# Nanobody Recognition of a Bacterial DUF2147 Protein

The target is a bacterial DUF2147 domain-containing protein: MRYLLTAFLVAASVVTSAQSSLDGKWAFEMSSPMGSVTAQVELKAEGTKLTGQFDMGGGRTWPIQNGTIEGDSISFTIDRDGKMTYEMKGKLAGDKIAGVAGAMGTTVEWGMARAK

The starting binder is a 125-residue nanobody: EVQLVESGGGLVQPGGSLRLSCAASGFDILFHFMSWVRQAPGKGLEWIGRIGTTDITNYNPSLKSLVTISRDNSKNTLYLQMNSLRAEDTATYYCAKNRSNPGHGPSDIGGLAYWGQGTTVTVSS

Computed backbone of the complex, before any changes:
Amino acid sequence: MRYLLTAFLVAASVVTSAQSSLDGKWAFEMSSPMGSVTAQVELKAEGTKLTGQFDMGGGRTWPIQNGTIEGDSISFTIDRDGKMTYEMKGKLAGDKIAGVAGAMGTTVEWGMARAK
Amino acid sequence: EVQLVESGGGLVQPGGSLRLSCAASGFDILFHFMSWVRQAPGKGLEWIGRIGTTDITNYNPSLKSLVTISRDNSKNTLYLQMNSLRAEDTATYYCAKNRSNPGHGPSDIGGLAYWGQGTTVTVSS
Repeated sequence: MRYLLTAFLVAASVVTSAQSSLDGKWAFEMSSPMGSVTAQVELKAEGTKLTGQFDMGGGRTWPIQNGTIEGDSISFTIDRDGKMTYEMKGKLAGDKIAGVAGAMGTTVEWGMARAK
Repeated sequence: EVQLVESGGGLVQPGGSLRLSCAASGFDILFHFMSWVRQAPGKGLEWIGRIGTTDITNYNPSLKSLVTISRDNSKNTLYLQMNSLRAEDTATYYCAKNRSNPGHGPSDIGGLAYWGQGTTVTVSS
């Protein structure tokens, strides 16, 4: 009964690759006529919960709050220094996440690329 | 220590092409907007363009058809491809890191830091 090991190895490879789709480090950008922002973002998926943080440089970090995952879609909030809450929605596609940030009735597009 | 070192400049004939490189050390370019700027002799600084963390580019409209910005994150190197070069493209070319903070749009050179020493391109017969 040696052929069962071969089948398990193939199945295990597929399962492993699906598990890591959001976990890890991402390079964030958001640009508007008013200015541009970058960050290093760490994401961790735990079931339907998304945790992590935005590292804005210069010692400033903002934790991801209320993070949820539904399929390839993510939703979370960022509280900027107690002054403004951004509602963040994104969709994973390969090594990219494309999203929108909402605050005070306006929206701005953002993107992340997986850091390798 | 953060450093940017431009290379690939030199003498080129009108109509020629040239690719400039910008080798970065002390930080990873993949996490930042990166820009190219040039200064022709006796002139002010002219923004060429920038590339973002998702490889989306913005260009000076007057140069858009002549230039392409790219990068190789594995080599931590930014590139500027220039085609159909003219005498007016004679300049010193600089790369720079965009500051992370908001308040500067894509073309605002006041938002740039850690400028390299530059590489000189001369377009002449």

The site lies mainly on the target's β-strands. From the binder's CDR1 loop, Leu30 and Phe31 meet around target Ala115, while Phe33 lies across target Glu29, Ser36 and Thr38. CDR2 hydrogen-bonds to target Ala27, Glu29, Ser31 and Ser36, and CDR3 makes only light contact.

Residues are numbered sequentially along each chain, not by an antibody scheme. All structures and changes in binding are computed predictions, not laboratory measurements. Each step mutates the baseline, the best design so far, and is compared with it.

## Step 1: Gly52Tyr

Gly52 in CDR2 only grazes target Glu29. Replacing it with tyrosine is computed to be unfavorable. The variant has no reliable pose, but a plausible reason is that a ring needs more room than this position offers.

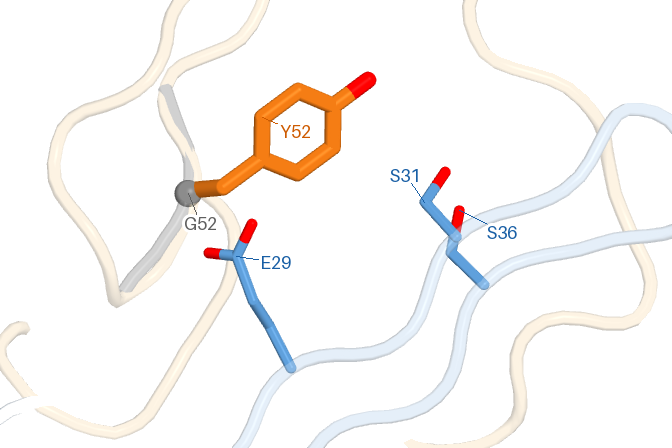
Gly52Tyr is overlaid on the earlier pose, with the old residue gray, the new one orange, and target Glu29, Ser31 and Ser36 blue. Only one of the repeated predictions is pictured each time, with dashes for its possible hydrogen bonds; only those that persist from model to model count as bonds in the text.

## Step 2: Leu30Ala

Leu30 rests against target Ala115. With alanine in its place, the nanobody is expected to be a weaker binder. Its placement is uncertain, though a lone methyl group probably cannot supply leucine's nonpolar contact.

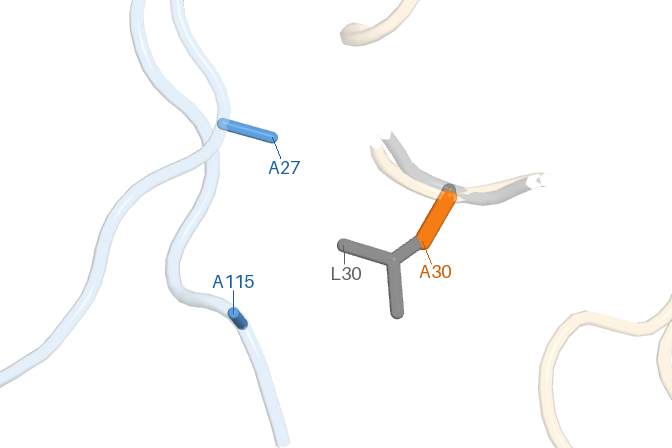
Leu30Ala is superimposed beside target Ala27 and Ala115.

## Step 3: Phe33Tyr/Thr53Arg

Phe33 covers target Glu29, Ser36 and Thr38, while Thr53 hydrogen-bonds to target Glu29 and the Ala27 backbone. Mutating them to tyrosine and arginine is computed to be unfavorable. No dependable pose emerges. Arginine could complement the glutamate's charge but may be too long here, and its effect cannot be separated from the tyrosine's.

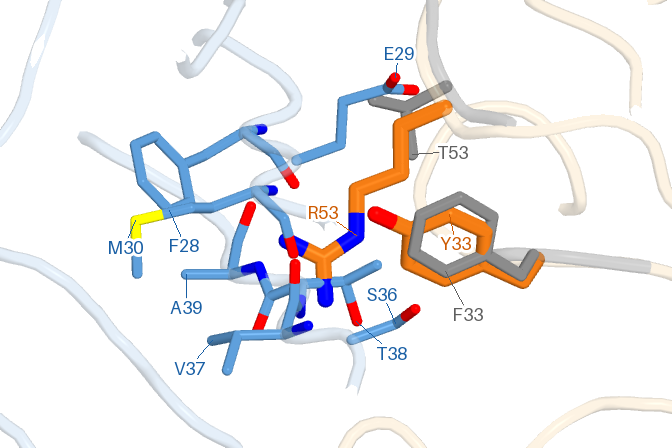
Phe33Tyr/Thr53Arg is overlaid near target Phe28, Glu29, Ser36 and Thr38.

## Step 4: Leu30Lys/Phe31Tyr

Both original residues touch target Ala115, and Phe31 also reaches target Lys25, Ala27 and Gln40. A weaker binder is expected from Leu30Lys/Phe31Tyr. The new contacts are unresolved, but both mutations add polarity where hydrocarbon met the target, and burying either group could be costly.

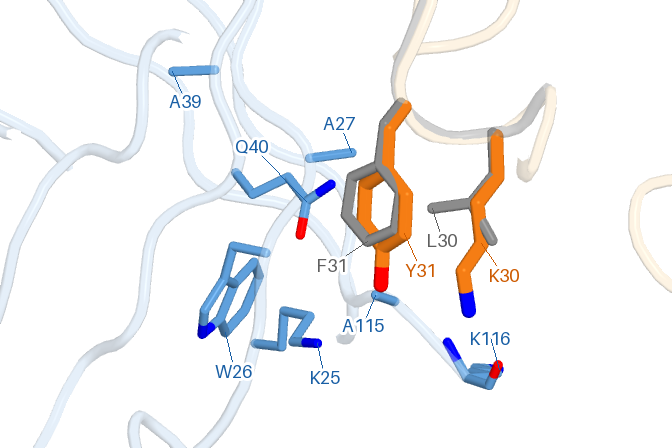
Leu30Lys/Phe31Tyr is superimposed against target Lys25, Ala27, Gln40 and Ala115.

## Step 5: Thr53Val/Ser100Gly

This pair removes the hydroxyls of Thr53, which bonds to target Ala27 and Glu29, and Ser100, which skims target Ser36, Val37 and Thr38. The change is computed to be unfavorable. With no trustworthy pose, lost hydrogen bonds and a looser CDR3 remain only possible explanations.

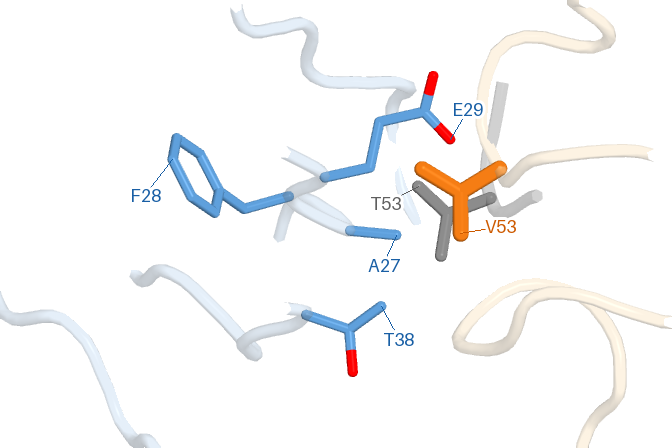
Thr53Val appears with target Ala27, Phe28, Glu29 and Thr38.

## Step 6: Pro102Tyr

Pro102 in CDR3 has no lasting contact with the target. The tyrosine variant is expected to be a weaker binder. It cannot be placed with confidence, so contacts do not explain the result.

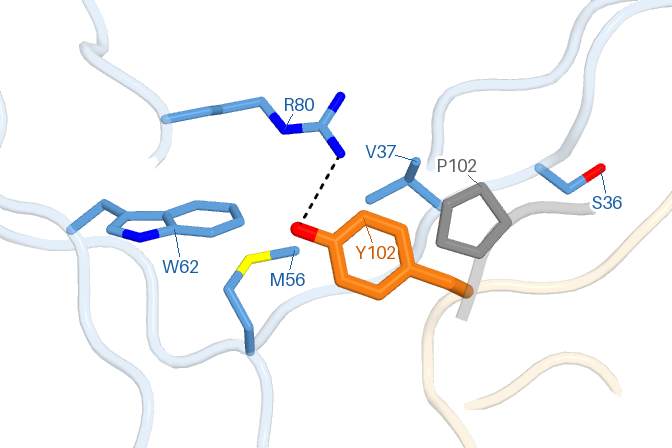
Pro102Tyr is shown with target Val37, Met56, Trp62 and Arg80.

## Step 7: Arg50Asp/His104Glu

Arg50 hydrogen-bonds to target Ser31 and Ser36, and His104 brushes target Met34, Gly35 and Ser36. Making both binder residues acidic is computed to be unfavorable. The resulting geometry is unclear. Aspartate lacks arginine's reach and hydrogen-bond donors, and either new charge might be repelled by target Glu29.

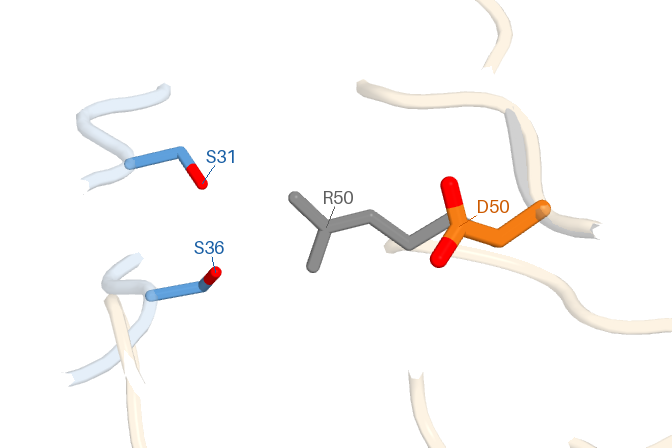
Arg50Asp is overlaid next to target Ser31 and Ser36.

## Step 8: Thr54Tyr/His104Leu

Thr54 bonds to target Glu29 through both side chain and backbone and lies against target Gly111 and Met112; His104 makes only glancing contact. Thr54Tyr/His104Leu is expected to give a weaker binder, so the starting design remains the baseline. The pose is unsettled, but tyrosine may be too large to reproduce threonine's close hydrogen bond. The leucine may also contribute.

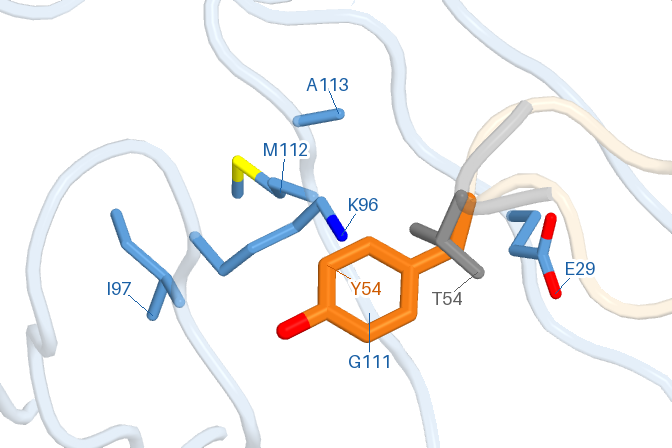
Thr54Tyr is superimposed among target Glu29, Lys96, Gly111 and Met112.

## Step 9: Thr53Val/Pro102Phe

Valine replaces Thr53, the partner of target Ala27 and Glu29, and phenylalanine replaces the unengaged Pro102. The pair is computed to be favorable and enters the baseline.

Val53 gives up the hydroxyl's hydrogen bonds, keeps its backbone bond to target Glu29, and fits against target Ala27, Phe28 and Glu29. Phe102 adds a nonpolar contact with target Val37. Since Val53 also appears in step 5, the contrast suggests that a hydrophobic residue at 102 matters, although neither mutation is tested alone. Tyrosine's result in step 6 could reflect its hydroxyl or the presence of Thr53.

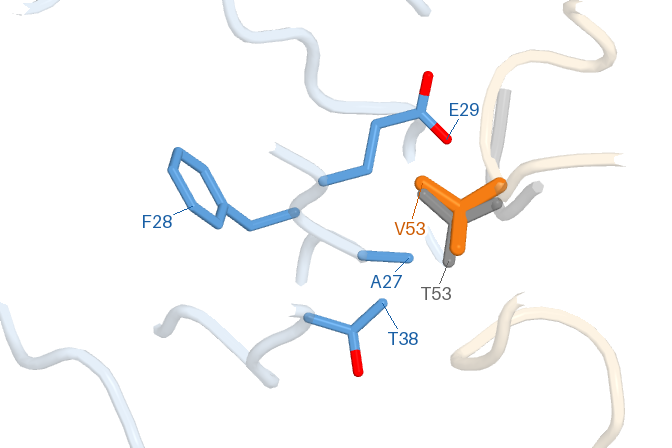
Thr53Val is drawn against target Ala27, Phe28, Glu29 and Thr38.

## Step 10: Leu30Tyr/Gly52Asn

In the new baseline, Leu30 contacts target Ala115 and Lys116, and Gly52 sits at the edge of target Glu29. With tyrosine and asparagine in these places, a much weaker binder is expected. No clear pose results. As in step 1, a side chain at 52 may crowd the interface, though the ring at 30 could also fit poorly.

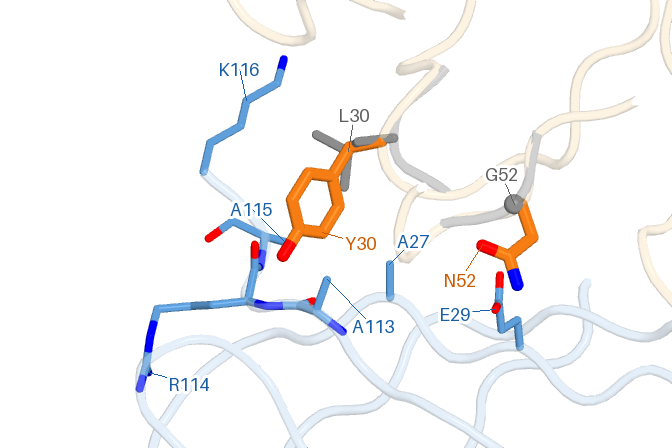
Leu30Tyr/Gly52Asn is overlaid near target Ala27, Glu29, Ala115 and Lys116.

## Step 11: Thr54Tyr/Phe102Pro

Thr54 now touches target Lys96 as well as Glu29, Gly111 and Met112, and Phe102 leans on target Val37. Thr54Tyr/Phe102Pro is computed to be strongly unfavorable. Its contacts cannot be assigned, but it probably sacrifices both threonine's side-chain hydrogen bond and the nonpolar contact from CDR3.

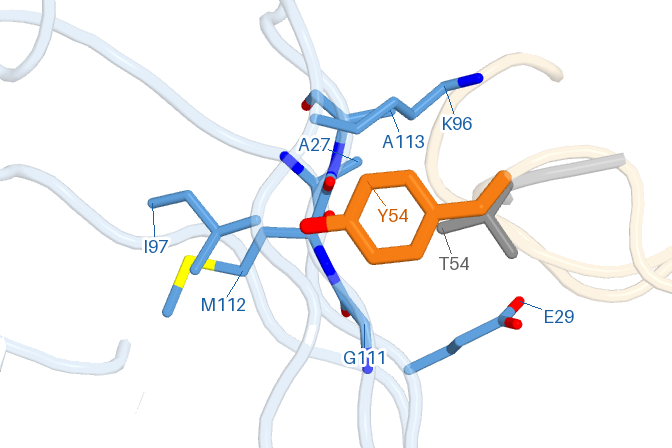
Thr54Tyr is laid over the earlier pose beside target Glu29, Lys96, Gly111 and Met112.

## Step 12: Phe33Tyr/His104Phe

Phe33 spans target Glu29, Ser36 and Thr38, while His104 lightly meets target Met34 through Ser36. The Phe33Tyr/His104Phe variant is expected to be a weaker binder and is set aside.

Tyr33 keeps the same neighbors, the Phe104 backbone bonds to target Ser36, and binder Leu30 gains contact with target Ala27. These contacts do not account for the decline. One possibility, consistent with step 3, is that the hydroxyl at 33 is buried without a partner.

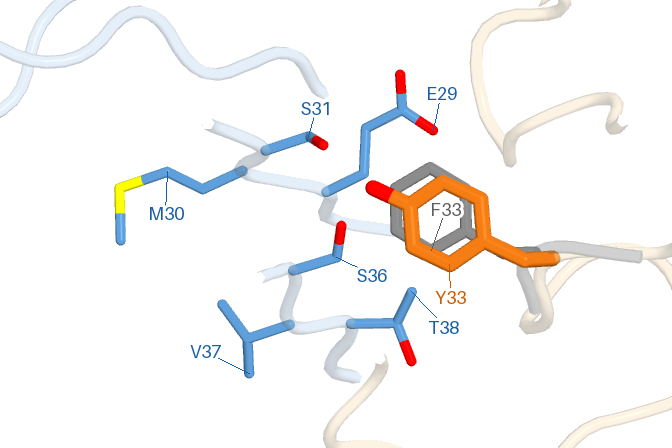
Phe33Tyr is shown with target Glu29, Ser31, Ser36 and Thr38.

## Step 13: Ser100Gly/Phe102Leu

In this baseline, Ser100 hydrogen-bonds to the backbone of target Thr38, and Phe102 contacts target Val37. Changing them to glycine and leucine is computed to be strongly favorable, and both mutations are carried forward.

Gly100 makes no persistent contact, but its neighbor Asn101 gains a hydrogen bond to target Thr38, and Leu102 retains the contact with target Val37. Glycine's flexibility and leucine's smaller size may let CDR3 settle along the strand. Their shares are unknown, and step 5 suggests that any benefit of Gly100 depends on the residue at 102.

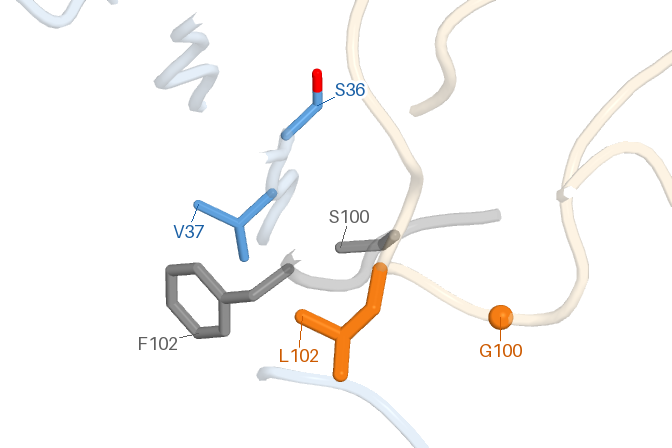
Ser100Gly/Phe102Leu appears beside target Ser36 and Val37, with the old binder laid onto the new pose.

## Step 14: Ile56Lys

Ile56 in CDR2 makes marginal contact with target Glu29. With lysine there, the nanobody is expected to be a much stronger binder and becomes the baseline.

Lys56 only brushes target Glu29 and Glu109, so close contacts do not explain the size of the effect. The likely reason is electrostatic: a positive charge near two carboxylates can attract them without forming a fixed salt bridge.

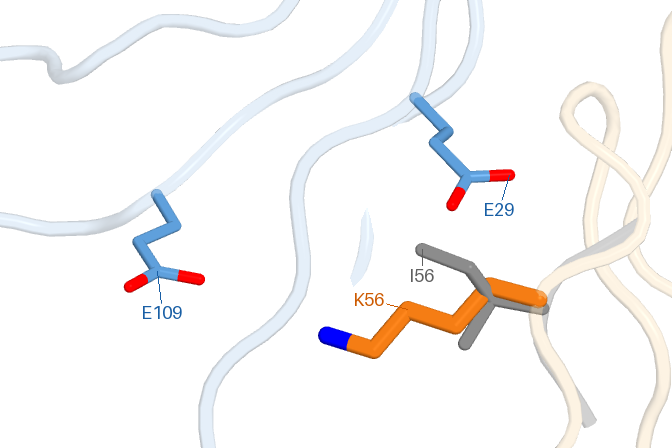
Ile56Lys is drawn with target Glu29 and Glu109.

## Step 15: Val53Asn/Gly103Thr

Val53 nestles against target Ala27, Phe28 and Glu29, and Gly103 shares a backbone-to-backbone hydrogen bond with target Ser36. Val53Asn/Gly103Thr is computed to be strongly unfavorable, and the baseline stands.

Asn53 keeps valine's contacts, reaches target Thr38 and bonds to the backbone of target Phe28. Thr103 preserves the backbone bond, and binder Leu30 picks up target Ala27. However, binder Thr54 loses target Lys96, and binder His104 loses its backbone bond to target Ser36. Burying an amide or restricting the loop at 103 may cost more than the added contacts return.

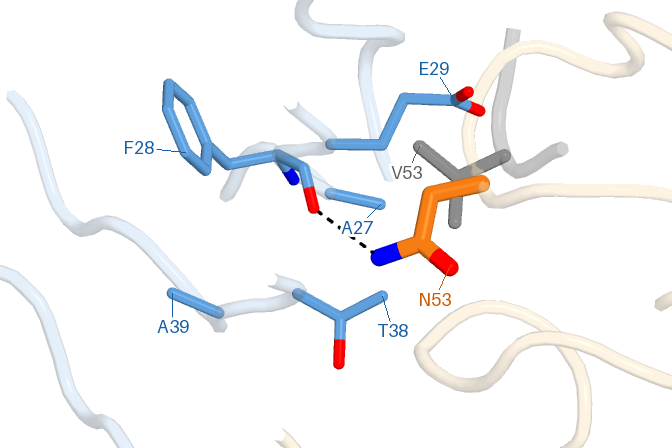
Val53Asn is shown among target Ala27, Phe28, Glu29 and Thr38.

## The design with Thr53Val/Ile56Lys/Ser100Gly/Pro102Leu

The best design, from step 14, has a confidently predicted interface and is expected to be a much stronger binder than the start.

Its sequence is: EVQLVESGGGLVQPGGSLRLSCAASGFDILFHFMSWVRQAPGKGLEWIGRIGVTDKTNYNPSLKSLVTISRDNSKNTLYLQMNSLRAEDTATYYCAKNRGNLGHGPSDIGGLAYWGQGTTVTVSS

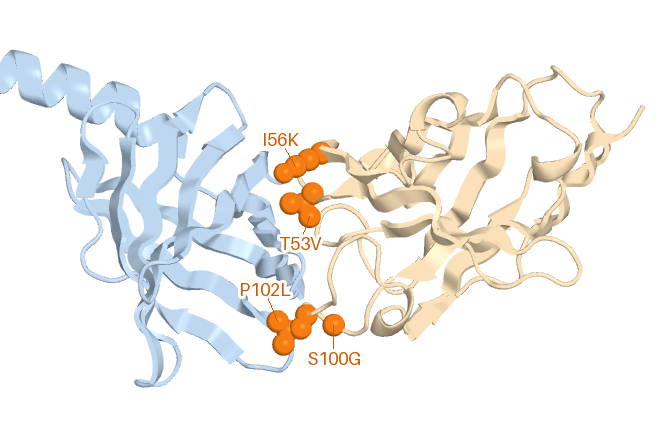
The whole complex shows the target in pale blue and the binder in pale orange, with side chains that differ from the start as orange spheres.

## What this target wants from a binder

In CDR1, the predictions favor nonpolar side chains: Leu30 and Phe31 around target Ala115, and Phe33 across target Glu29, Ser36 and Thr38. In CDR2, they favor compact residues near target Glu29, namely Gly52, a nonpolar Val53 and a hydrogen-bonding Thr54. Positive charges flank these, with Arg50 bonding to target Ser31 and Ser36, and Lys56 lying near target Glu29 and Glu109.

The favored CDR3 follows the target strand from Ser36 to Thr38. Binder Asn101, Gly103 and His104 supply backbone hydrogen bonds, while a hydrophobic Leu102, paired with Gly100, covers target Val37.

The predictions disfavor shortening Leu30, adding bulk at 52 and, in the starting design, placing tyrosine at 102. Paired mutations argue more tentatively against tyrosine at 31, 33 or 54, lysine or tyrosine at 30, arginine or asparagine at 53, threonine at 103, and acidic residues at 50 and 104.